Our target is a GNAT family acetyltransferase from Bacillota. The site we are aiming at spans helices, strands and loops, and mixes charged side chains with aromatic and aliphatic ones.

Target sequence: MEDIMIRRFKVEDAKEGSALIKRTLYEVNSKDYEDRFLEDSSIQLSENDLIERAEKNNYYICEENEKIVGIGGIGSYCGKEDEAYIMSVFVLPEYIGKGIGRNIVETLEKDEYALRGNRIEVASSITAVGFYKEMGYRFKNNDSRLNEVEQNYRMEKFLK

Starting design, a helical minibinder of 63 residues: SILDEARAARDENAGNPVIVRRFDELITDLEQSIIYLSGKPGERYIAYYEKKLRELLEEVRRQ

In silico complex, binder last:
């Protein structure tokens, strides 16, 4: 049996978390993105960037046997008290399809940022659109056009 | 700055929640790009969101 645990991100996790993101970008997201985009994305989610993001938002990591196998964050959408924003959800390539992404997003949806409001937005990669649809997210404003600069889709879910 | 100008226009249109939301979203995207992005990727995002803000400013001023 796997010893799977989801907990809050700590500064000590940043190096391993950044390496996880880089691996997943190049091994999984590479099917939908060109190398230049992958390189740009890995720079934006470097060790220091994760530390800065986790200071301002609630980041979580998923561990299996003390190895980080997934990461995800949640914060306020545009500073709004009643809207949340999910960010930086990644799962190690060899752990995809094992429910870890679902467990991470479900944890984020129970975070204080999600529970205080009624709408969660996420910027989904092309790769992850199907995953977020399965989680009950739909294209924001029914707009399925790819964001030209970010190369993602804005998706949202309303909570009662 | 473009952010100061955008905030002023947002406040002038406080009675129109659709306009306020459009400004808030672009202001946030630009601020996040400045804070979290560096180098060439950051320059592209900043230029894009500045352009979108200028377009919105012009749209609102024509109203």
């Amino acid at each position: 049996m796997e010893d799977i645990m989801i907990r809050r991100f700590k500064v000590e996790d940043a190096k391993e978390g950044s390496a996880l993101i880089k691996r997943t970008l190049y091994e999984v997201n590479s099917k939908d993105y060109e190398d230049r985009f992958l390189e740009d994305s890995s720079i934006q989610l470097s060790e220091n960037d994760l530390i800065e993001r986790a200071e301002k938002n609630n980041y979580y990591i998923c561990e299996e046997n003390e190895k980080i196998v997934g990461i995800g964050g949640i914060g306020s959408y545009c500073g709004k008290e009643d809207e949340a924003y999910i960010m930086s959800v990644f799962v190690l390539p060899e752990y995809i399809g094992k429910g870890i992404g679902r467990n991470i997003v479900e944890t984020l949806e129970k975070d204080e940022y999600a529970l205080r409001g009624n709408r969660i937005e996420v910027a989904s990669s092309i790769t992850a659109v199907g995953f977020y649809k399965e989680m009950g997210y739909r294209f924001k404003n029914n707009d399925s056009r790819l964001n030209e600069v970010e190369q993602n889709y804005r998706m949202e879910k309303f909570l009662k | 700055s473009i952010l100061d100008e955008a905030r002023a226009a947002r406040d002038e249109n406080a009675g129109n929640p659709v306009i306020v939301r459009r400004f808030d979203e672009l202001i946030t995207d630009l601020e996040q790009s400045i804070i979290y992005l560096s180098g060439k990727p950051g320059e592209r995002y900043i230029a894009y969101y500045e352009k979108k803000l200028r377009e919105l400013l012009e749209e609102v001023r024509r109203q």

Every structure and every verdict on binding here comes from computation rather than experiment. Each round makes substitutions in the best design so far and is judged against it.

In round 1, what does arginine 21 to glutamate do to the binder's affinity?

Result: Predicted affinity decreases. Arg21, on the binder's second helix, forms a salt bridge with the target's Glu83, though it also lies near the target's Arg119 and Lys140. With Glu21, no reliable complex emerges, suggesting that pairing with Glu83 outweighs the nearby repulsion.

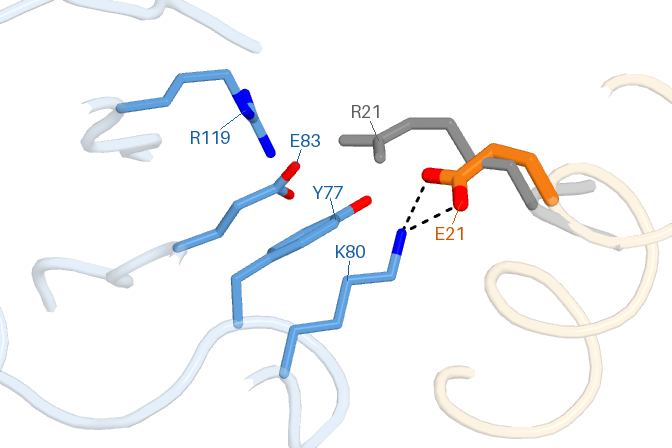
Arginine 21 to glutamate, with the old side chain gray, the new one orange, and the target's Tyr77, Lys80, Glu83 and Arg119 blue. The close-ups each come from a single predicted structure, whose polar contacts are dashed; a bond that most other predictions lack is treated as absent in the text.

Suppose round 2 introduces lysine 40 to leucine. What happens to binding?

Result: It is predicted to weaken. Lys40, on the binder's third helix, has no stable partner, yet the leucine variant cannot be placed with confidence. The contacts do not explain why.

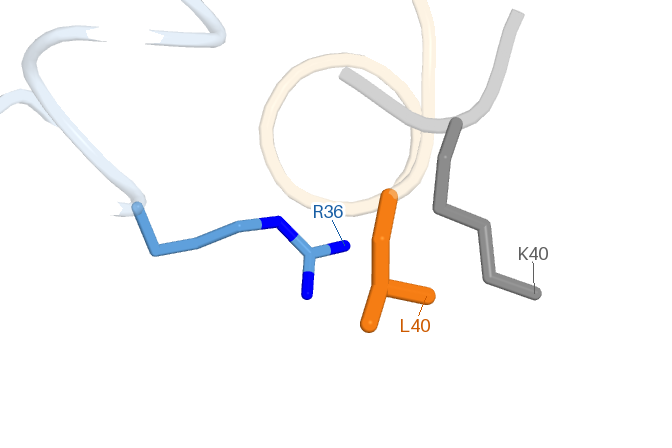
Lysine 40 to leucine, with the target's Arg36.

Should we worry that leucine 37 to threonine, in round 3, might wreck binding?

Result: No, predicted binding is about the same, and we keep the starting design. In a binder loop, Leu37 rests against the target's Gln44, which threonine only grazes. The binder shifts, losing its bridge to the target's Glu83 but gaining a hydrogen bond to Asn141 and packing against Tyr77. These changes may offset each other.

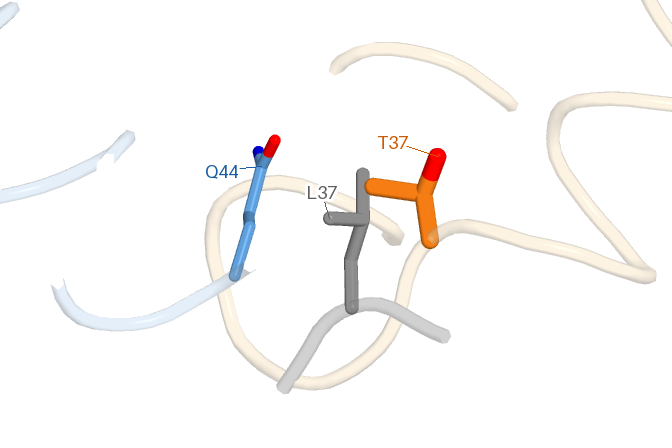
Leucine 37 to threonine, with the target's Gln44.

True or false for round 4: tyrosine 48 to glycine favors binding?

Result: False; modelled binding is essentially unaffected, so tyrosine stays. Removing this third-helix ring gives up most of its contact with the target's Val149. The binder's Lys52 now leans on that valine, perhaps compensating, while its Asp24 loses a salt bridge to the target's Lys80.

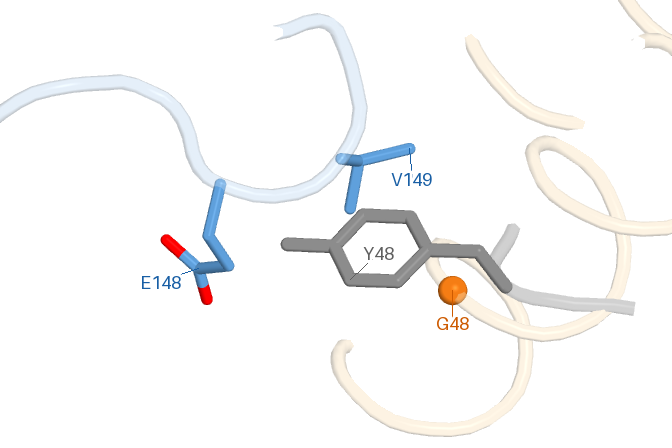
Tyrosine 48 to glycine, with the target's Glu148 and Val149.

How does lysine 40 to tyrosine, in round 5, affect affinity?

Result: Predicted affinity falls. Although lysine has no lasting contact to lose, the variant finds no convincing placement. Both leucine and tyrosine remove a positive charge, which may matter here.

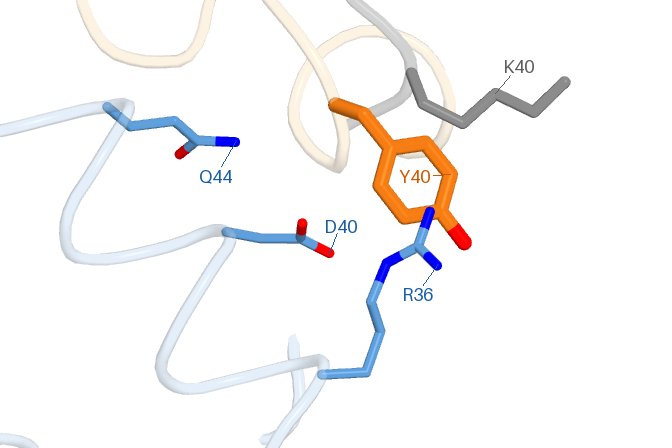
Lysine 40 to tyrosine, with the target's Arg36, Asp40 and Gln44.

Suppose we change tyrosine 48 to leucine in round 6. What follows?

Result: Binding is expected to weaken. Leucine looks a natural partner for the target's Val149, where the ring sits, but the complex becomes uncertain. Since glycine is tolerated, lost packing alone cannot be the explanation.

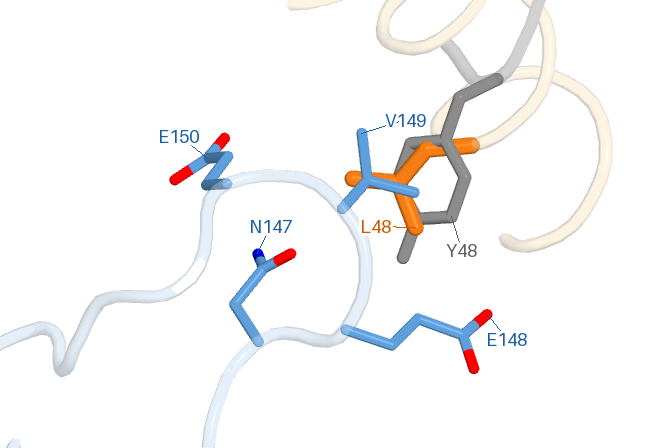
Tyrosine 48 to leucine, with the target's Asn147, Glu148, Val149 and Glu150.

Is tyrosine 49 to asparagine, in round 7, cause for concern?

Result: Yes, binding is predicted to worsen. From the binder's third helix, Tyr49 lies against the target's Val149 and hydrogen bonds to its Glu150. Asparagine yields no dependable pose, plausibly because it is too short to do both jobs.

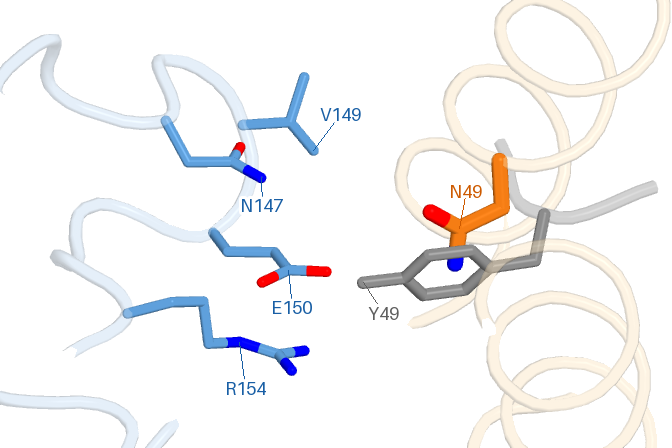
Tyrosine 49 to asparagine, with the target's Asn147, Val149, Glu150 and Arg154.

True or false for round 8: glutamate 25 to valine, together with proline 41 to lysine, favors binding?

Result: False; the pair is predicted to disfavor it. Second-helix Glu25 engages the target's Tyr77 and Lys140, while third-helix Pro41 sits against the target's Asp40. The variant has no trustworthy pose, and we cannot blame either substitution alone.

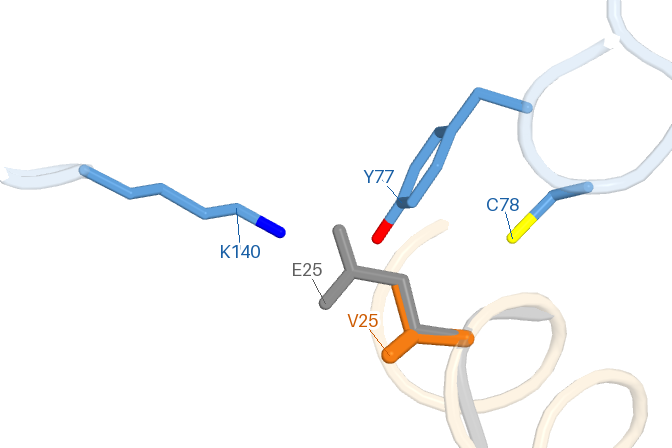
Glutamate 25 to valine, with the variant laid onto the earlier design's pose, beside the target's Tyr77, Cys78 and Lys140.

In round 9, what do glutamine 32 to leucine and serine 38 to lysine do to affinity?

Result: Predicted affinity increases, and both carry forward. Neither position, on the second helix and in the following loop respectively, holds a steady contact before or after. The gains appear elsewhere: the binder's Lys40 forms a salt bridge with the target's Asp49, and Pro41 reaches the target's Ile43. The effect may be indirect, and the credit belongs to the pair.

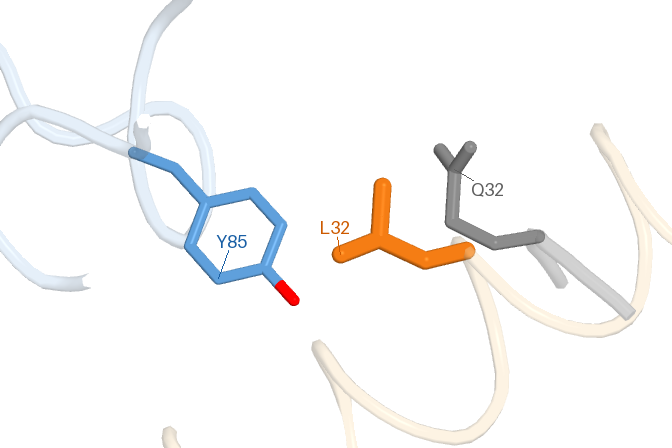
Glutamine 32 to leucine, with the target's Tyr85.

Suppose round 10 combines proline 41 to asparagine with tyrosine 49 to glutamine. What becomes of binding?

Result: It is predicted to weaken greatly. The proline meets the target's Asp40 and Ile43, and the tyrosine hydrogen bonds to its Glu150. With both replaced by amides, no credible complex forms. The third helix may lose two footholds at once, though we cannot separate their effects.

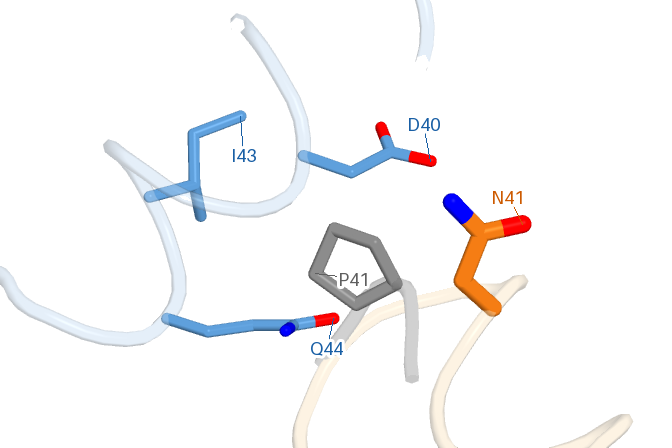
Proline 41 to asparagine, with the variant laid onto the earlier design's pose, beside the target's Asp40, Ile43 and Gln44.

Should aspartate 29 to asparagine worry us in round 11?

Result: Yes, modelled binding worsens. Asp29, on the binder's second helix, forms a salt bridge with the target's Arg154. Asparagine is similar in shape but neutral, and it leaves the pose uncertain, so the charge probably matters.

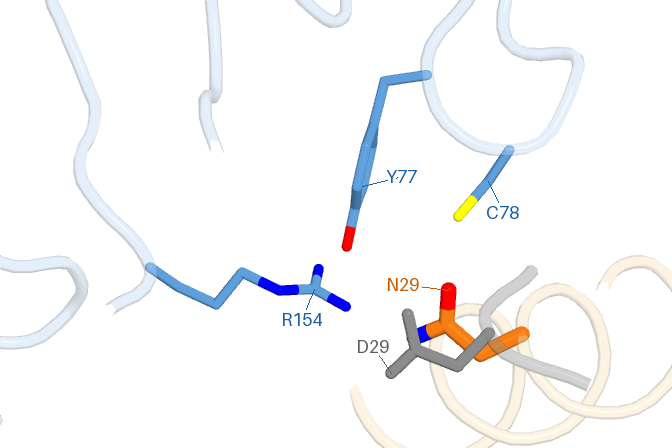
Aspartate 29 to asparagine, with the target's Tyr77, Cys78 and Arg154.

True or false for round 12: proline 41 to methionine favors binding?

Result: True in the prediction, and this becomes the best design so far. Where proline touches the target's Asp40 and Ile43, methionine spreads across Phe37, Asp40, Ser41 and Gln44. Its long, flexible side chain seems to suit this helical surface. The binder's Lys38 also gains a backbone hydrogen bond to the target's Gln44 and replaces Lys40 as the partner of the target's Asp49.

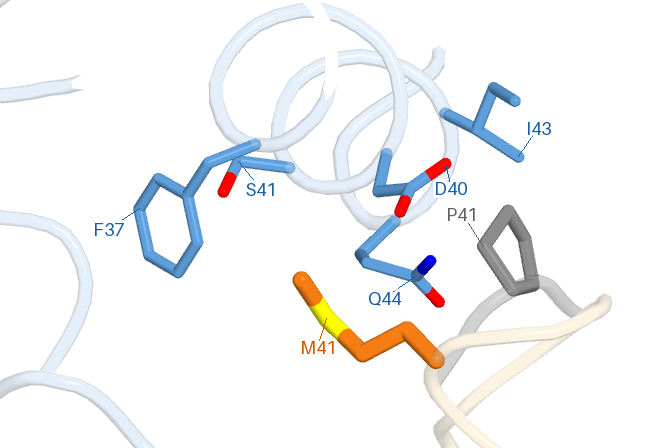
Proline 41 to methionine, with the target's Phe37, Asp40, Ser41, Ile43 and Gln44.

What is the effect on affinity of methionine 41 to isoleucine in round 13?

Result: Computed affinity decreases. Of the target patch that methionine covers, isoleucine keeps only Asp40. Both side chains are hydrophobic, so the shorter, branched one probably lacks the reach.

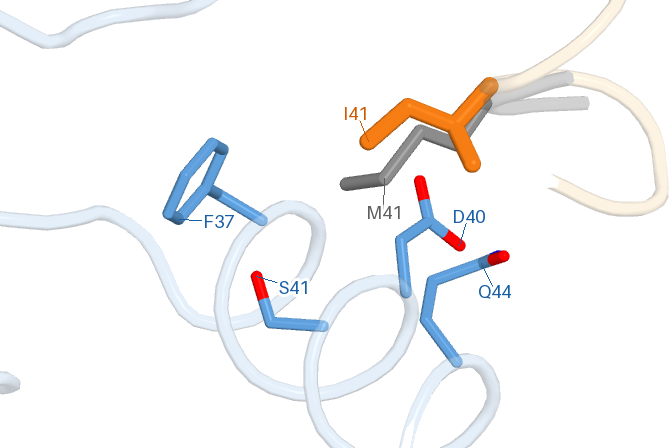
Methionine 41 to isoleucine, with the target's Phe37, Asp40, Ser41 and Gln44.

Suppose round 14 brings glutamate 25 to leucine. How does binding respond?

Result: Little change is predicted, and glutamate stays. Leucine gives up the contacts with the target's Tyr77 and the salt bridge to Lys140, merely brushing Lys140 and Asn141. The binder shifts, losing its bridges to the target's Glu83 and Lys80. New hydrogen bonds, from its Arg21 and Thr28 to the target's Asn141 and Tyr77 respectively, may make up the difference.

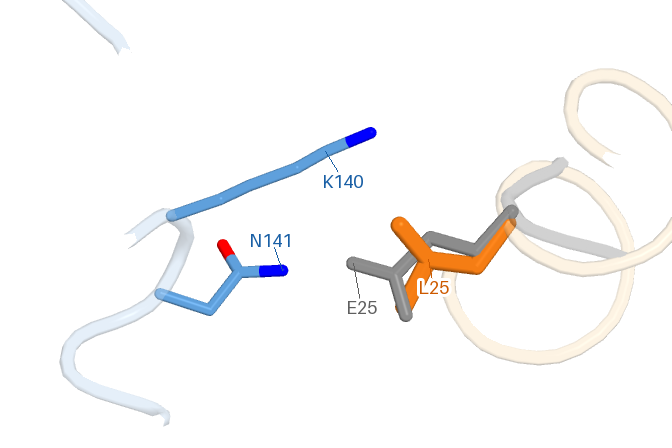
Glutamate 25 to leucine, with the old binder laid onto the new pose, beside the target's Lys140 and Asn141.

Need we fear that leucine 53 to alanine, in round 15, harms binding?

Result: No, it is predicted to enhance binding, and we carry it forward. Neither residue at this third-helix position keeps in contact with the target. Yet the binder's Thr28 and Asp29 take over from Glu25 at the target's Tyr77, and Thr28 gains a hydrogen bond to the backbone of the target's Cys78. Perhaps the smaller side chain lets the binder's helices settle differently.

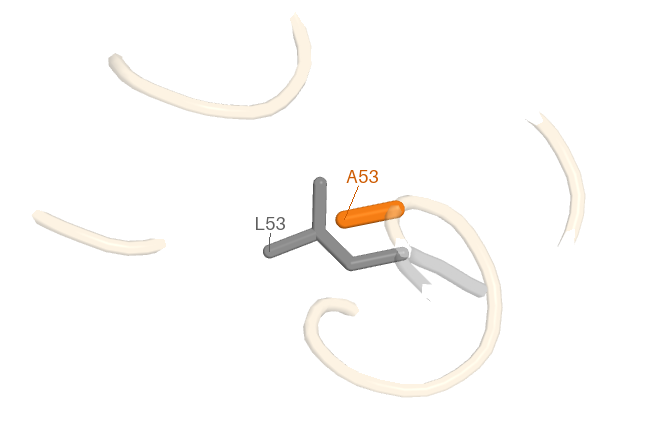
Leucine 53 to alanine, with no target residue close enough to be drawn.

True or false for round 16: valine 20 to alanine, along with threonine 28 to aspartate, favors binding?

Result: False; predicted binding suffers. Both lie on the second helix, where position 20 has no regular partner either way. Asp28 still packs against the target's Tyr77 and Cys78 and gains a salt bridge to Lys80, but loses the backbone hydrogen bond. The binder moves, breaking its bridges to the target's Glu83 and Lys140. The losses seem to outweigh the gains, though either substitution could be responsible.

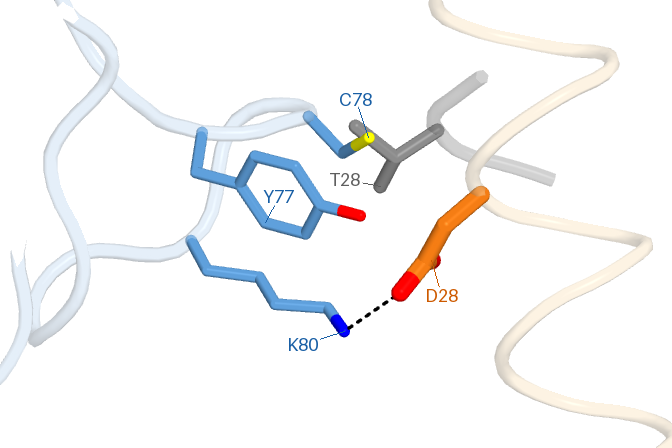
Threonine 28 to aspartate, with the target's Tyr77, Cys78 and Lys80.

In round 17, how do glutamate 12 to arginine and isoleucine 35 to glutamine affect affinity?

Result: Predicted affinity drops. Before and after, position 12 on the first helix has no steady contact, and position 35 on the second only skims the target's Lys56. Elsewhere, the binder's Leu32 leaves the target's Tyr85, and its Tyr36 loses a backbone hydrogen bond to the target's Arg53. These losses may explain the drop, but do not single out either substitution.

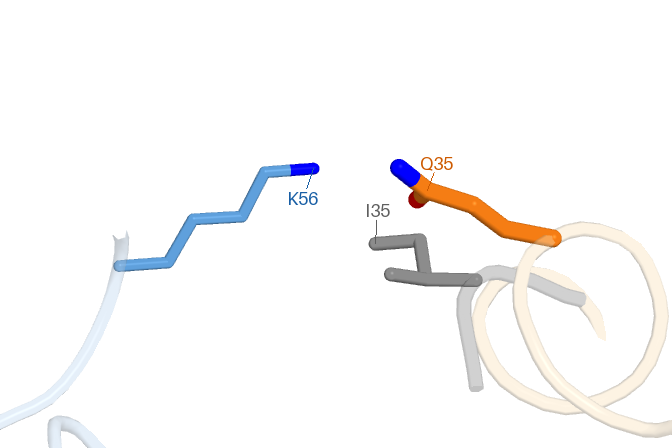
Isoleucine 35 to glutamine, with the target's Lys56.

The best design overall is that of round 15, carrying glutamine 32 to leucine, serine 38 to lysine, proline 41 to methionine and leucine 53 to alanine. It is predicted to bind far better than the starting design, with a confidently modelled interface.

Final sequence: SILDEARAARDENAGNPVIVRRFDELITDLELSIIYLKGKMGERYIAYYEKKARELLEEVRRQ

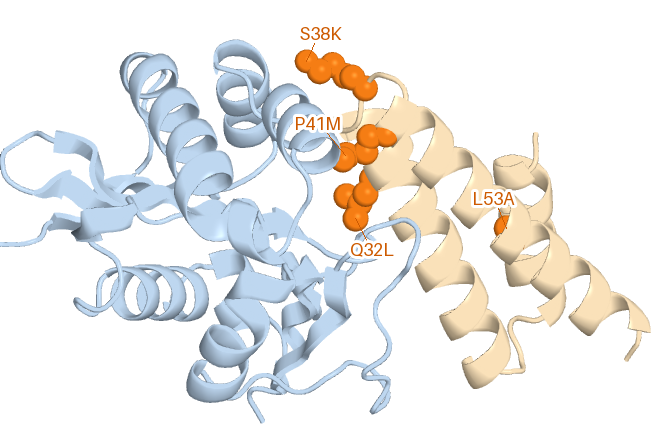
The whole final complex, with the target pale blue, the binder pale orange, and side chains that differ from the start as orange spheres.

So what does this target want? On the binder's second helix, the predictions favor a positive Arg21 facing the target's Glu83 and a negative Asp29 facing its Arg154. In the favored design, Thr28 hydrogen bonds to the backbone of the target's Cys78, Leu32 covers the target's Tyr77 and Tyr85, and Tyr36 lies along the target's Arg53 and Lys56. In the binder's loop, a positive Lys38 pairs with the target's Asp49.

On the third helix, they favor a long, flexible, hydrophobic Met41 against the target helix bearing Phe37 and Gln44, a Tyr49 that can hydrogen bond to the target's Glu150 and Arg154, and a small alanine at position 53, away from the interface. Binder positions 25, 37 and 48 tolerate leucine, threonine and glycine respectively, without predicted gain. The predictions argue against reversing the charge at 21, neutralizing 29, placing leucine or tyrosine at 40, and using isoleucine at 41, leucine at 48 or asparagine at 49.